# An antibody Fv against transmembrane protein 256 homolog

## The starting interface

The target is a transmembrane protein 256 homolog from a flowering plant (Magnoliopsida), and the binder is an antibody Fv.

Target sequence: MDPRLWHKVAALSALGLGSYGAHGFKPKNPSYKEVWHTASLYHLVHTAALLAAPITSRPNIFGGLLTTGIVTFSGTCYAVAYLEDRTYSRLAPIGGFAFIGAWASLLF

Starting design: VH: EVQLQESGPSLVKPSQTLSLTCSVTGDSVEFFPYSWIRKFPGNKLEYMGYILLFDYTDYHPSLKSRISITRDTSKNQYYLQLNSVTTEDTATYYCARTPGGYWGQGTSVTVSS VL: DIVLTQSPATLSVTPGDSVSLSCRASQSVSDNLHWYQQKSHESPRLLIKYATTLLSGIPSRFSGSGSGTDFTLSINSVETEDFGMYFCQQVYSEAWTFGGGTKLEIK

Predicted complex (target, then binder):
């Protein structure tokens, strides 16, 4: 996969999933709309940050950790909301540590 | 349609390792949480543990020192290993997809010398 | 471990009666409580997840209520196919546990 293509896919998926959350996602328990919104928020914010990775001191570390965080944190929250099954939330700390690691890598 | 089927020995000797296989069809073992549950004589259920994405596992604390749940996505199977069994591990063992909507038929395991 | 106490242990009813089954947790589990049915010679079946959410394919005569420590499974107008064991399960803490069960039997 062309690395430039997957950045575009990440951005388009964030917009598509955000639009779905606002207009098409109708969970049995309405509180899962808030979980979806959180997933979409973190997805969009860190996708935007990912576009800046080439100008950072460690682009591969920063971009890789952001990507891991998007997949594991936002993906986890989307799964929790869509399936209405909180078991997936056990994976959220993996994504959270990946995000923390990404931002911390900018210190070095 | 999701189907789960347990397989393995029906008799295991004390101090040995119980090894069971769950074969899954109609779903991937990679994406959904898959669990092992056992039913003791007297109709008591015990939740043993599960495996989730990235091989994340969570085990009942009383079993944590001797249980292992693994999977093989190429065969679409997941496995239970329970070490150092005693007669108190005699039970019917079920595999299930968490959140508990799909269960296997169960396999009876007796631990006896 | 969170202990779940189900009562009564056995409930004898005539088809058509409405019943309530109790599950009490030793500490708050919020709404992290599932209800299962196990009929004779069958695997358990999930009826209700997260205290109140009825699974697809489960008859509407089943309902769940409660939060915190006290939970109730209600069956409105029991049918002959409803007899069997009912279990609650908490999924709040890592030591997920089941209650001891309530046997629903014909009077």
């Amino acid at each position: 996969m062309d690395p430039r293509l997957w950045h575009k896919v990440a951005a388009l998926s964030a917009l598509g999933l955000g639009s779905y959350g606002a207009h098409g996602f109708k969970p049995k328990n309405p509180s899962y709309k808030e979980v979806w919104h959180t997933a979409s928020l973190y997805h969009l914010v860190h996708t935007a940050a990912l576009l800046a990775a080439p100008i950072t001191s460690r682009p591969n570390i920063f971009g890789g950790l952001l990507t891991t965080g998007i997949v594991t944190f936002s993906g986890t929250c989307y799964a929790v909301a869509y399936l209405e099954d909180r078991t997936y939330s056990r994976l959220a700390p993996i994504g959270g540590f990946a995000f923390i690691g990404a931002w911390a890598s900018l210190l070095f | 349609e999701v189907q789960l089927q347990e397989s393995g020995p029906s008799l295991v000797k004390p101090s040995q390792t119980l090894s069971l296989t769950c074969s899954v069809t109609g779903d991937s073992v990679e994406f959904f949480p898959y669990s092992w549950i056992r039913k003791f004589p007297g109709n008591k259920l015990e939740y043993m543990g599960y495996i989730l994405l990235f091989d994340y596992t969570d085990y009942h604390p009383s079993l944590k020192s001797r249980i292992s749940i693994t999977r093989d996505t190429s065969k679409n199977q997941y496995y239970l290993q329970l070490n150092s069994v005693t007669t108190e591990d005699t039970a019917t063992y079920y595999c299930a997809r968490t959140p508990g909507g799909y269960w296997g038929q169960g396999t009876s395991v007796t631990v006896s010398s | 471990d969170i202990v779940l106490t189900q009562s009564p242990a056995t409930l004898s009813v005539t088809p058509g009666d409405s019943v309530s089954l109790s599950c009490r947790a030793s500490q708050s589990v919020s709404d992290n409580l599932h209800w299962y049915q196990q009929k004779s010679h069958e695997s358990p079946r999930l009826l209700i997840k997260y205290a109140t959410t009825l699974l697809s394919g489960i008859p509407s005569r089943f309902s769940g209520s409660g939060s915190g420590t006290d939970f109730t499974l209600s069956i409105n107008s029991v049918e002959t196919e409803d007899f069997g064991m009912y279990f609650c399960q908490q999924v709040y803490s890592e030591a997920w546990t089941f209650g001891g069960g309530t046997k629903l039997e014909i009077k």

Residues are numbered sequentially along each chain. All structures and binding outcomes here are computed, and none is measured.

The Fv sits mainly over target residues Leu83 to Leu91. Heavy CDR-H1 and CDR-H2 pack against target Leu83, Thr87, Tyr88 and Leu91, while heavy Asp58 forms a salt bridge with target Arg90. The light chain makes polar contacts with target Lys28, Leu83, Glu84 and Arg86. Each variant is built on and compared with the template, the best design up to that point.

## CDR-H2 and its light-chain partners

Swapping heavy Leu52 to Gly and light Tyr50 to Leu gives the template a large predicted advantage. In CDR-H2, heavy Leu52 packs on target Thr87, Tyr88 and Leu91. In CDR-L2, light Tyr50 lies against target Asp85 and Arg86 and hydrogen-bonds to the latter's backbone. Gly removes a side chain and Leu lacks a hydroxyl, so either could matter, but the variant has no reliable pose to inspect.

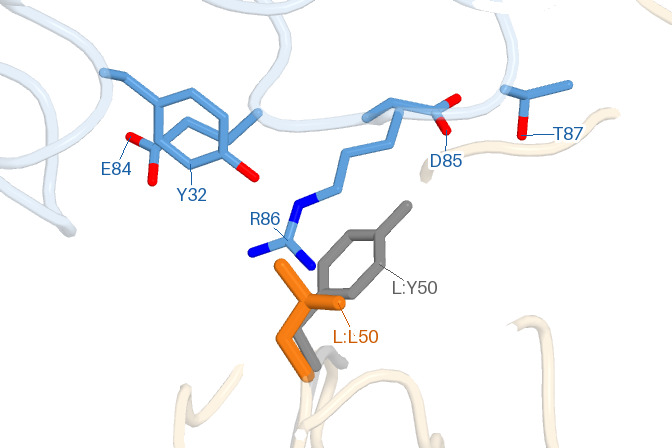
Light Tyr50 to Leu, overlaid on the template's pose near target Asp85 and Arg86, with the old side chain gray, the new one orange and target residues blue. Each close-up shows one of several predicted models, with close polar atoms joined by dashes; the description keeps to bonds found in a majority of the models.

Changing heavy Phe54 to Trp and light Trp96 to Arg is predicted to benefit binding. Heavy Trp54 keeps the packing on target Thr72 and Leu91 and extends it to Thr76, whereas light Arg96 in CDR-L3 only grazes target Thr87, on which the old Trp rested. The larger heavy-chain ring may cover the helical surface better, though neither swap is tested alone. This variant becomes the template.

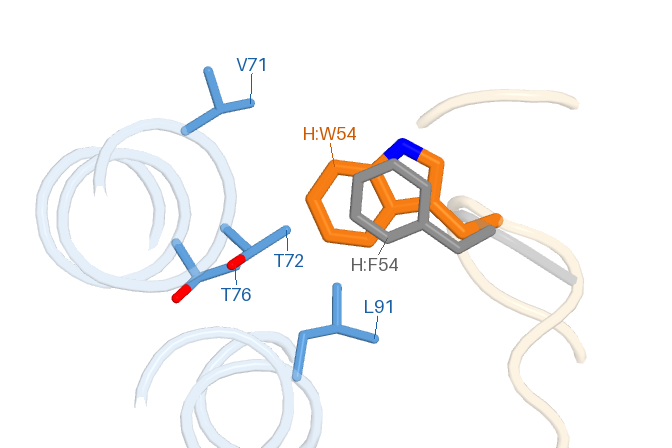
Heavy Phe54 to Trp, with target Thr72, Thr76 and Leu91.

## Around target Asp85 to Tyr88

With heavy Pro33 to Gly and light Asn32 to Asp, the binder is predicted to hold the target about as firmly. In CDR-H1, heavy Gly33 trades packing on target Thr87 and Tyr88 for a backbone hydrogen bond to Tyr88, while heavy Phe31 loses its own. In CDR-L1, light Asp32 turns a hydrogen bond with target Arg86 into a salt bridge. Gains and losses may cancel, and the template stands.

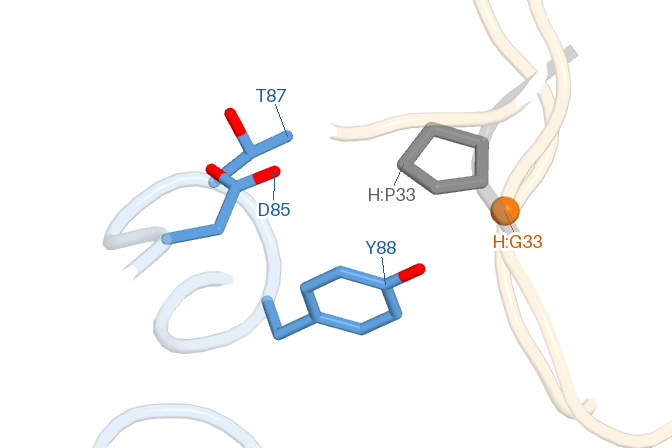
Heavy Pro33 to Gly, with target Thr87 and Tyr88.

If heavy Pro99 is swapped to Ser, the Fv is expected to bind about as strongly. Packing between this CDR-H3 residue and target Asp85 fades to a light touch, suggesting that the ring contributes little. The swap is not kept.

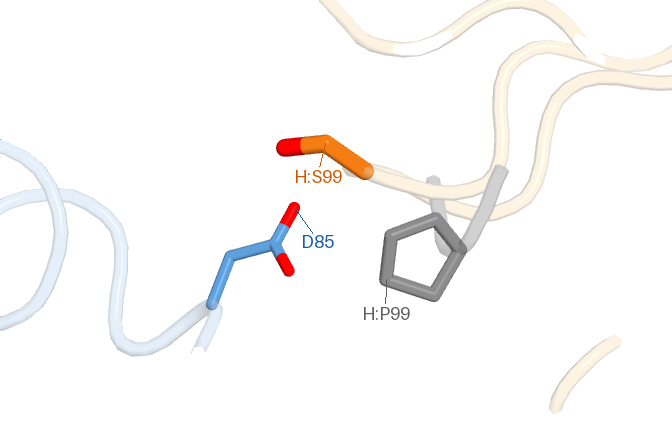
Heavy Pro99 to Ser, with target Asp85.

With heavy Pro33 to Ala, heavy Leu52 to Arg, light Thr53 to His and light Ser56 to Phe in place, predicted binding is far weaker than for the template. No dependable pose emerges. The light swaps enlarge residues beside target Lys28, and the heavy swaps alter those packed on target Thr87 and Tyr88. A positive charge at heavy 52, close to target Leu91 and Arg90, is one plausible cause.

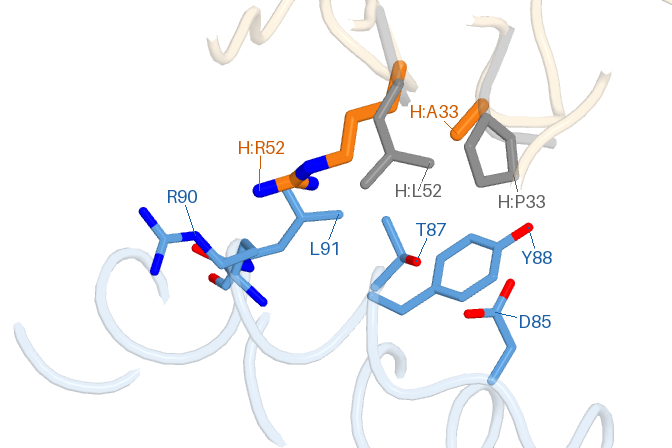
Heavy Leu52 to Arg and Pro33 to Ala, overlaid on the template's pose near target Thr87, Tyr88 and Leu91.

## The flanks and the aromatic contacts

Between the template and a variant with heavy Asp58 to Trp and light Leu54 to Asp, the better predicted binder is the template. Heavy Trp58 gives up the salt bridge to target Arg90 and finds no lasting contact. Light Asp54 keeps the backbone hydrogen bond to target Lys28, so the lost charge pair is the likelier cause.

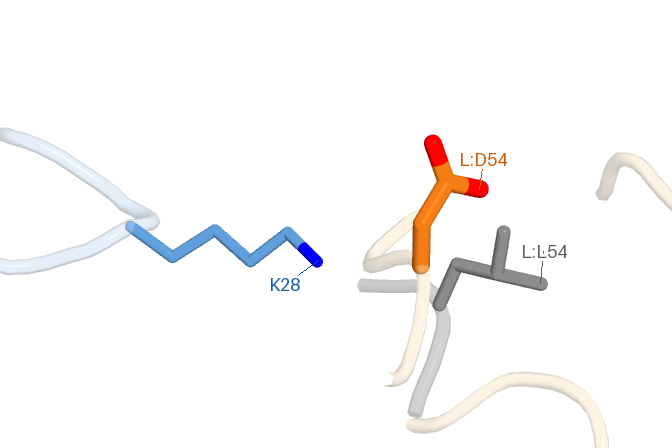
Light Leu54 to Asp, with target Lys28.

Combining heavy Phe31 to Tyr, heavy Pro33 to Tyr, heavy Tyr50 to Glu and light Lys49 to Arg leaves the template far ahead in predicted binding. The swaps add bulk beside target Tyr88, put a charge where a ring meets target Thr87, and replace the framework amine that bonds to the backbone of target Leu83 and Glu84. Without a credible pose, their effects cannot be separated.

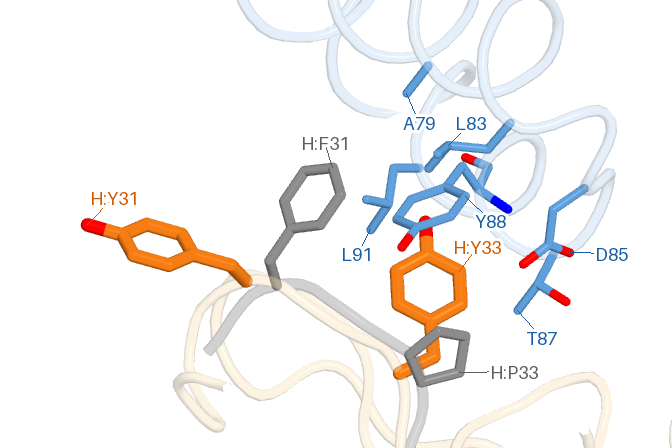
Heavy Pro33 to Tyr and Phe31 to Tyr, overlaid on the template's pose near target Leu83, Thr87 and Tyr88.

Swapping heavy Phe32 to Leu, heavy Tyr50 to Phe, light Asn32 to Met and light Ser56 to Ala is predicted to harm binding. Heavy Phe50 still packs on target Thr87, and light Ala56 grazes target Lys28 as Ser did. However, heavy Leu32 leaves target Leu83 for Tyr88, and nonpolar light Met32 loses the hydrogen bond to target Arg86. These changes may explain the decline.

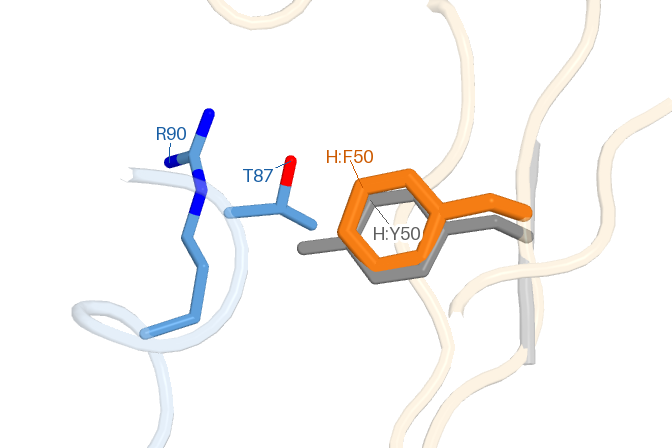
Heavy Tyr50 to Phe, with target Thr87 and Arg90.

With heavy Tyr56 to Gln and light Tyr50 to Gln, the modelled hold on the target is far less firm, and the pose is uncertain. In the template, heavy Tyr56 packs on target Arg90 and Leu91 and hydrogen-bonds to Arg90, while light Tyr50 engages target Arg86. Gln can form hydrogen bonds but offers no flat ring for an arginine to lie against.

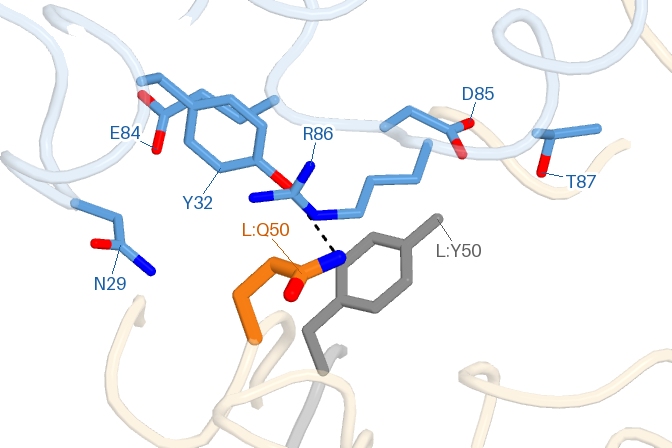
Light Tyr50 to Gln, with target Asp85, Arg86 and Thr87.

## Along target Asp85 to Leu91

If heavy Leu53 is swapped to Pro, predicted binding stays about the same. Pro keeps the CDR-H2 contact with target Leu91 and adds Tyr88, which heavy Leu52 releases. Packing seems merely redistributed, and the template is unchanged.

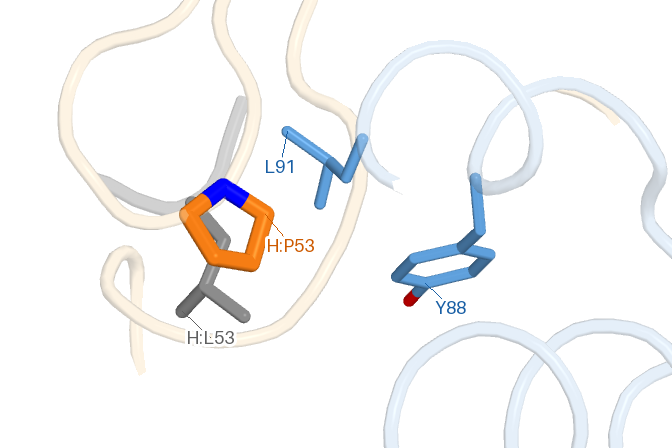
Heavy Leu53 to Pro, with target Tyr88 and Leu91.

With light Tyr50 to His in place, predicted binding is far weaker than for the template, and no trustworthy pose remains. This swap isolates the position. Together with the Leu and Gln variants, it suggests that target Arg86 needs both the broad ring and the long-reaching hydroxyl of Tyr.

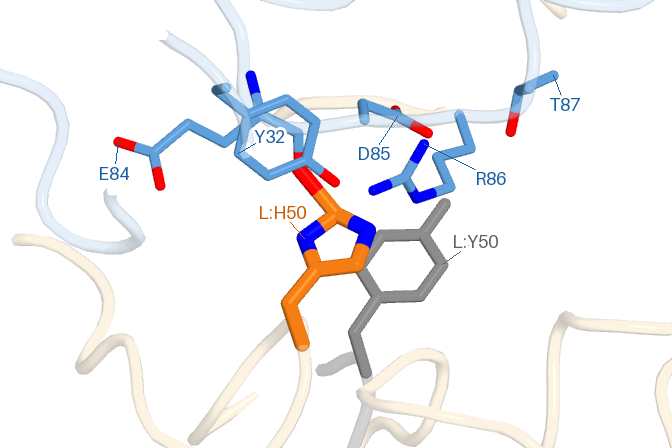
Light Tyr50 to His, with target Asp85, Arg86 and Thr87.

Between the template and a variant with heavy Pro33 to Gly, heavy Leu53 to Pro, heavy Pro99 to Ser and light Asn32 to Asp, the better predicted binder is the variant. Heavy Gly33 again bonds to target Tyr88 through its backbone, heavy Pro53 packs on target Leu91, and light Asp32 pairs with target Arg86. Heavy Thr98 and the backbone of heavy Ser99 now hydrogen-bond to target Asp85, and light Arg96 to target Thr87. Backbone bonds from heavy Phe31 and light Leu54 are lost.

These swaps made little difference alone or as a pair, so they may work together to settle the loops around target Asp85. All are carried into the new template.

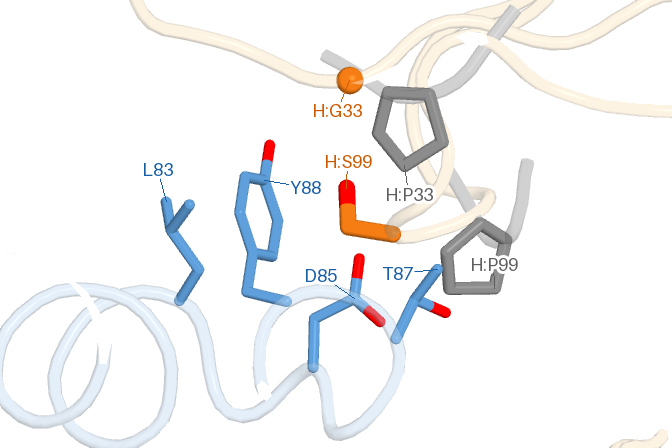
Heavy Pro33 to Gly and Pro99 to Ser, with target Asp85, Thr87 and Tyr88.

## The heavy-chain loops

Swapping heavy Phe32 to Tyr and heavy Leu52 to His shifts the predicted advantage heavily to the template. Both add polarity at nonpolar contacts, the first against target Leu83 and the second against target Thr87, Tyr88 and Leu91. Burying polar groups there could be costly, though the model yields no firm pose to confirm it.

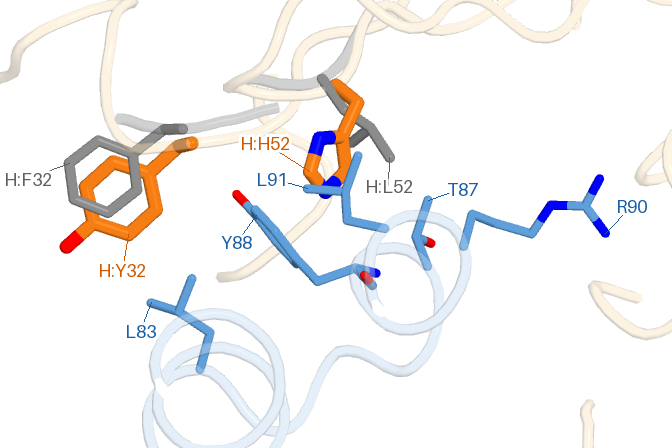
Heavy Leu52 to His and Phe32 to Tyr, overlaid on the template's pose near target Leu83, Tyr88 and Leu91.

The heavy-chain swaps Phe31 to Gly, Phe32 to Gly, Leu52 to Trp and Tyr56 to Leu are predicted to be very harmful, leaving the pose unresolved. They remove the rings facing target Leu83, Tyr88 and Arg90 and may overfill the space at heavy 52. Smaller, larger, polar and charged replacements for heavy Leu52 all accompany steep predicted losses, although always alongside other swaps.

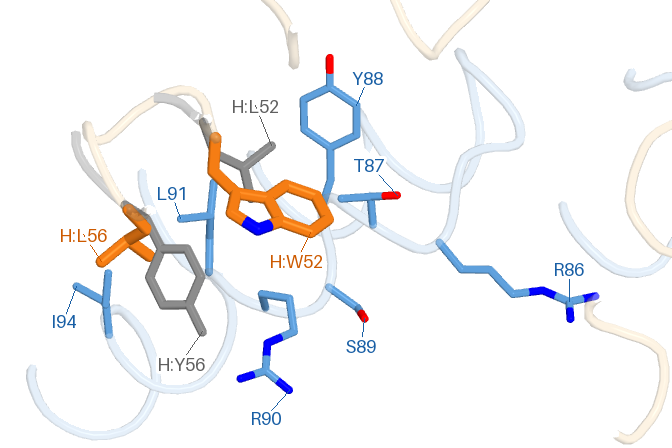
Heavy Leu52 to Trp and Tyr56 to Leu, overlaid on the template's pose near target Tyr88, Arg90 and Leu91.

With heavy Gly100 to Ser, the binder is predicted to hold the target more firmly. Neither residue makes a stable target contact, so the effect appears indirect. Neighbouring heavy Ser99 now bonds to target Asp85 through its side chain instead of its backbone, and heavy Thr98 stops packing on target Thr87. Ser may restrain CDR-H3 in a useful shape, and this variant becomes the template.

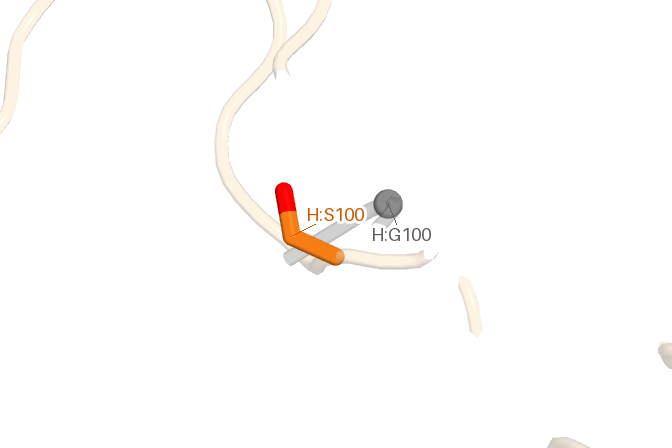
Heavy Gly100 to Ser, with no target residue close enough to be drawn.

## Beside target Arg90 and Leu91

If light Glu94 is swapped to Asp, the Fv is expected to bind about as strongly. The shorter CDR-L3 acid forms a salt bridge with target Arg90, which Glu only brushes. The contacts do not explain why this brings no gain, and the swap is not kept.

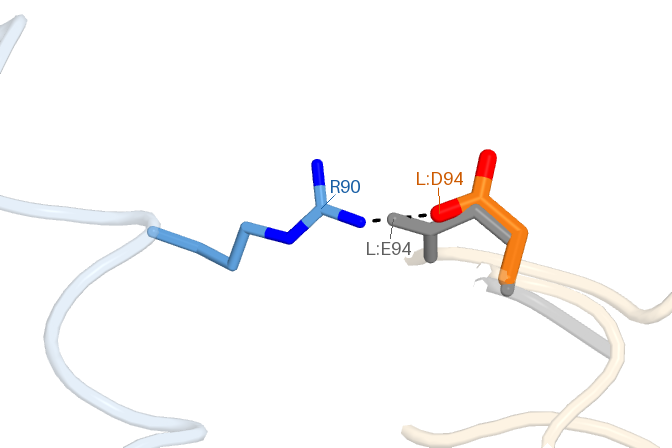
Light Glu94 to Asp, with target Arg90.

With heavy Pro53 to Arg in place, predicted binding is far weaker than for the template. Arg loses the packing on target Tyr88 and only skims Leu91, and heavy Thr98 loses its hydrogen bond to target Asp85. Since Leu and Pro both serve here, the site appears to prefer nonpolar side chains.

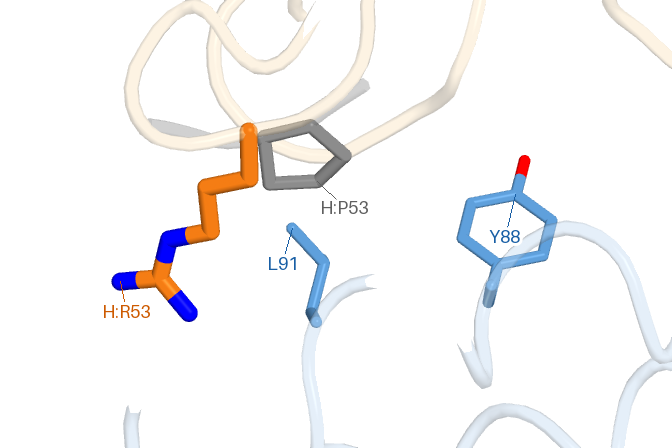
Heavy Pro53 to Arg, with target Tyr88 and Leu91.

Between the template and a variant with heavy Phe31 to Leu, heavy Tyr56 to Ile, light Leu54 to Val and light Arg96 to Lys, the better predicted binder is the template. Heavy Ile56 packs on target Leu91 and Ile94 but leaves Arg90, and light Lys96 loses the hydrogen bond and packing at target Thr87. These losses may outweigh new contacts elsewhere, including a backbone bond from heavy Thr57 to target Arg90. The other swapped positions have little target contact before or after.

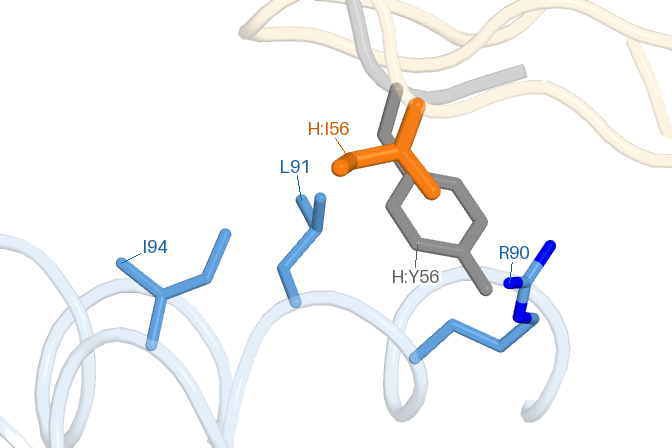
Heavy Tyr56 to Ile, with target Arg90, Leu91 and Ile94.

## What the target favors

The best design carries heavy Gly33, Pro53, Trp54, Ser99 and Ser100 with light Asp32 and Arg96. It has a confidently modelled interface and is predicted to bind far better than the starting design.

Final design: VH: EVQLQESGPSLVKPSQTLSLTCSVTGDSVEFFGYSWIRKFPGNKLEYMGYILPWDYTDYHPSLKSRISITRDTSKNQYYLQLNSVTTEDTATYYCARTSSGYWGQGTSVTVSS VL: DIVLTQSPATLSVTPGDSVSLSCRASQSVSDDLHWYQQKSHESPRLLIKYATTLLSGIPSRFSGSGSGTDFTLSINSVETEDFGMYFCQQVYSEARTFGGGTKLEIK

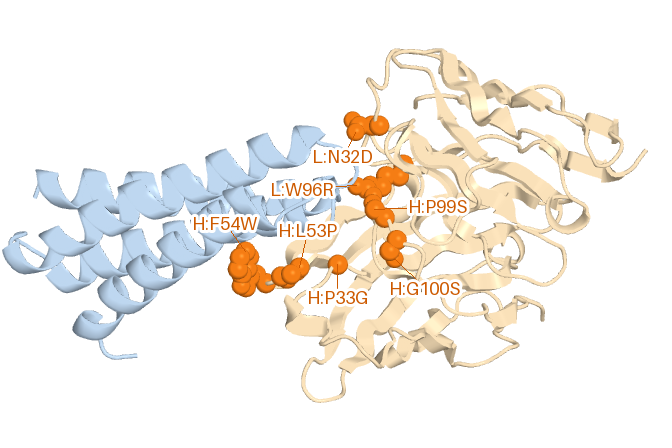
The whole final complex, with the target pale blue, the binder pale orange and side chains that differ from the start as orange spheres.

The predictions favor a nonpolar heavy-chain surface over target Leu83, Tyr88 and Leu91: Phe at heavy 32, Leu at 52, Pro or Leu at 53, and aromatic rings at 54 and 56. Around target Arg86, they favor Tyr at light 50, supported by Asp at light 31 and 32. Target Asp85 suits small hydroxyl residues at heavy 98 and 99, backed by Ser at heavy 100. Heavy Gly33 supplies a backbone bond to target Tyr88, light Arg96 and heavy Tyr50 meet target Thr87, and light Lys49 bonds to the target backbone.

The clearest swaps to avoid, each tested alone, are light Tyr50 to His and heavy Pro53 to Arg. Combined variants also argue against replacing heavy Leu52, Tyr56 or Asp58. An added salt bridge does not by itself ensure stronger predicted binding, while swaps that look neutral separately can help in combination.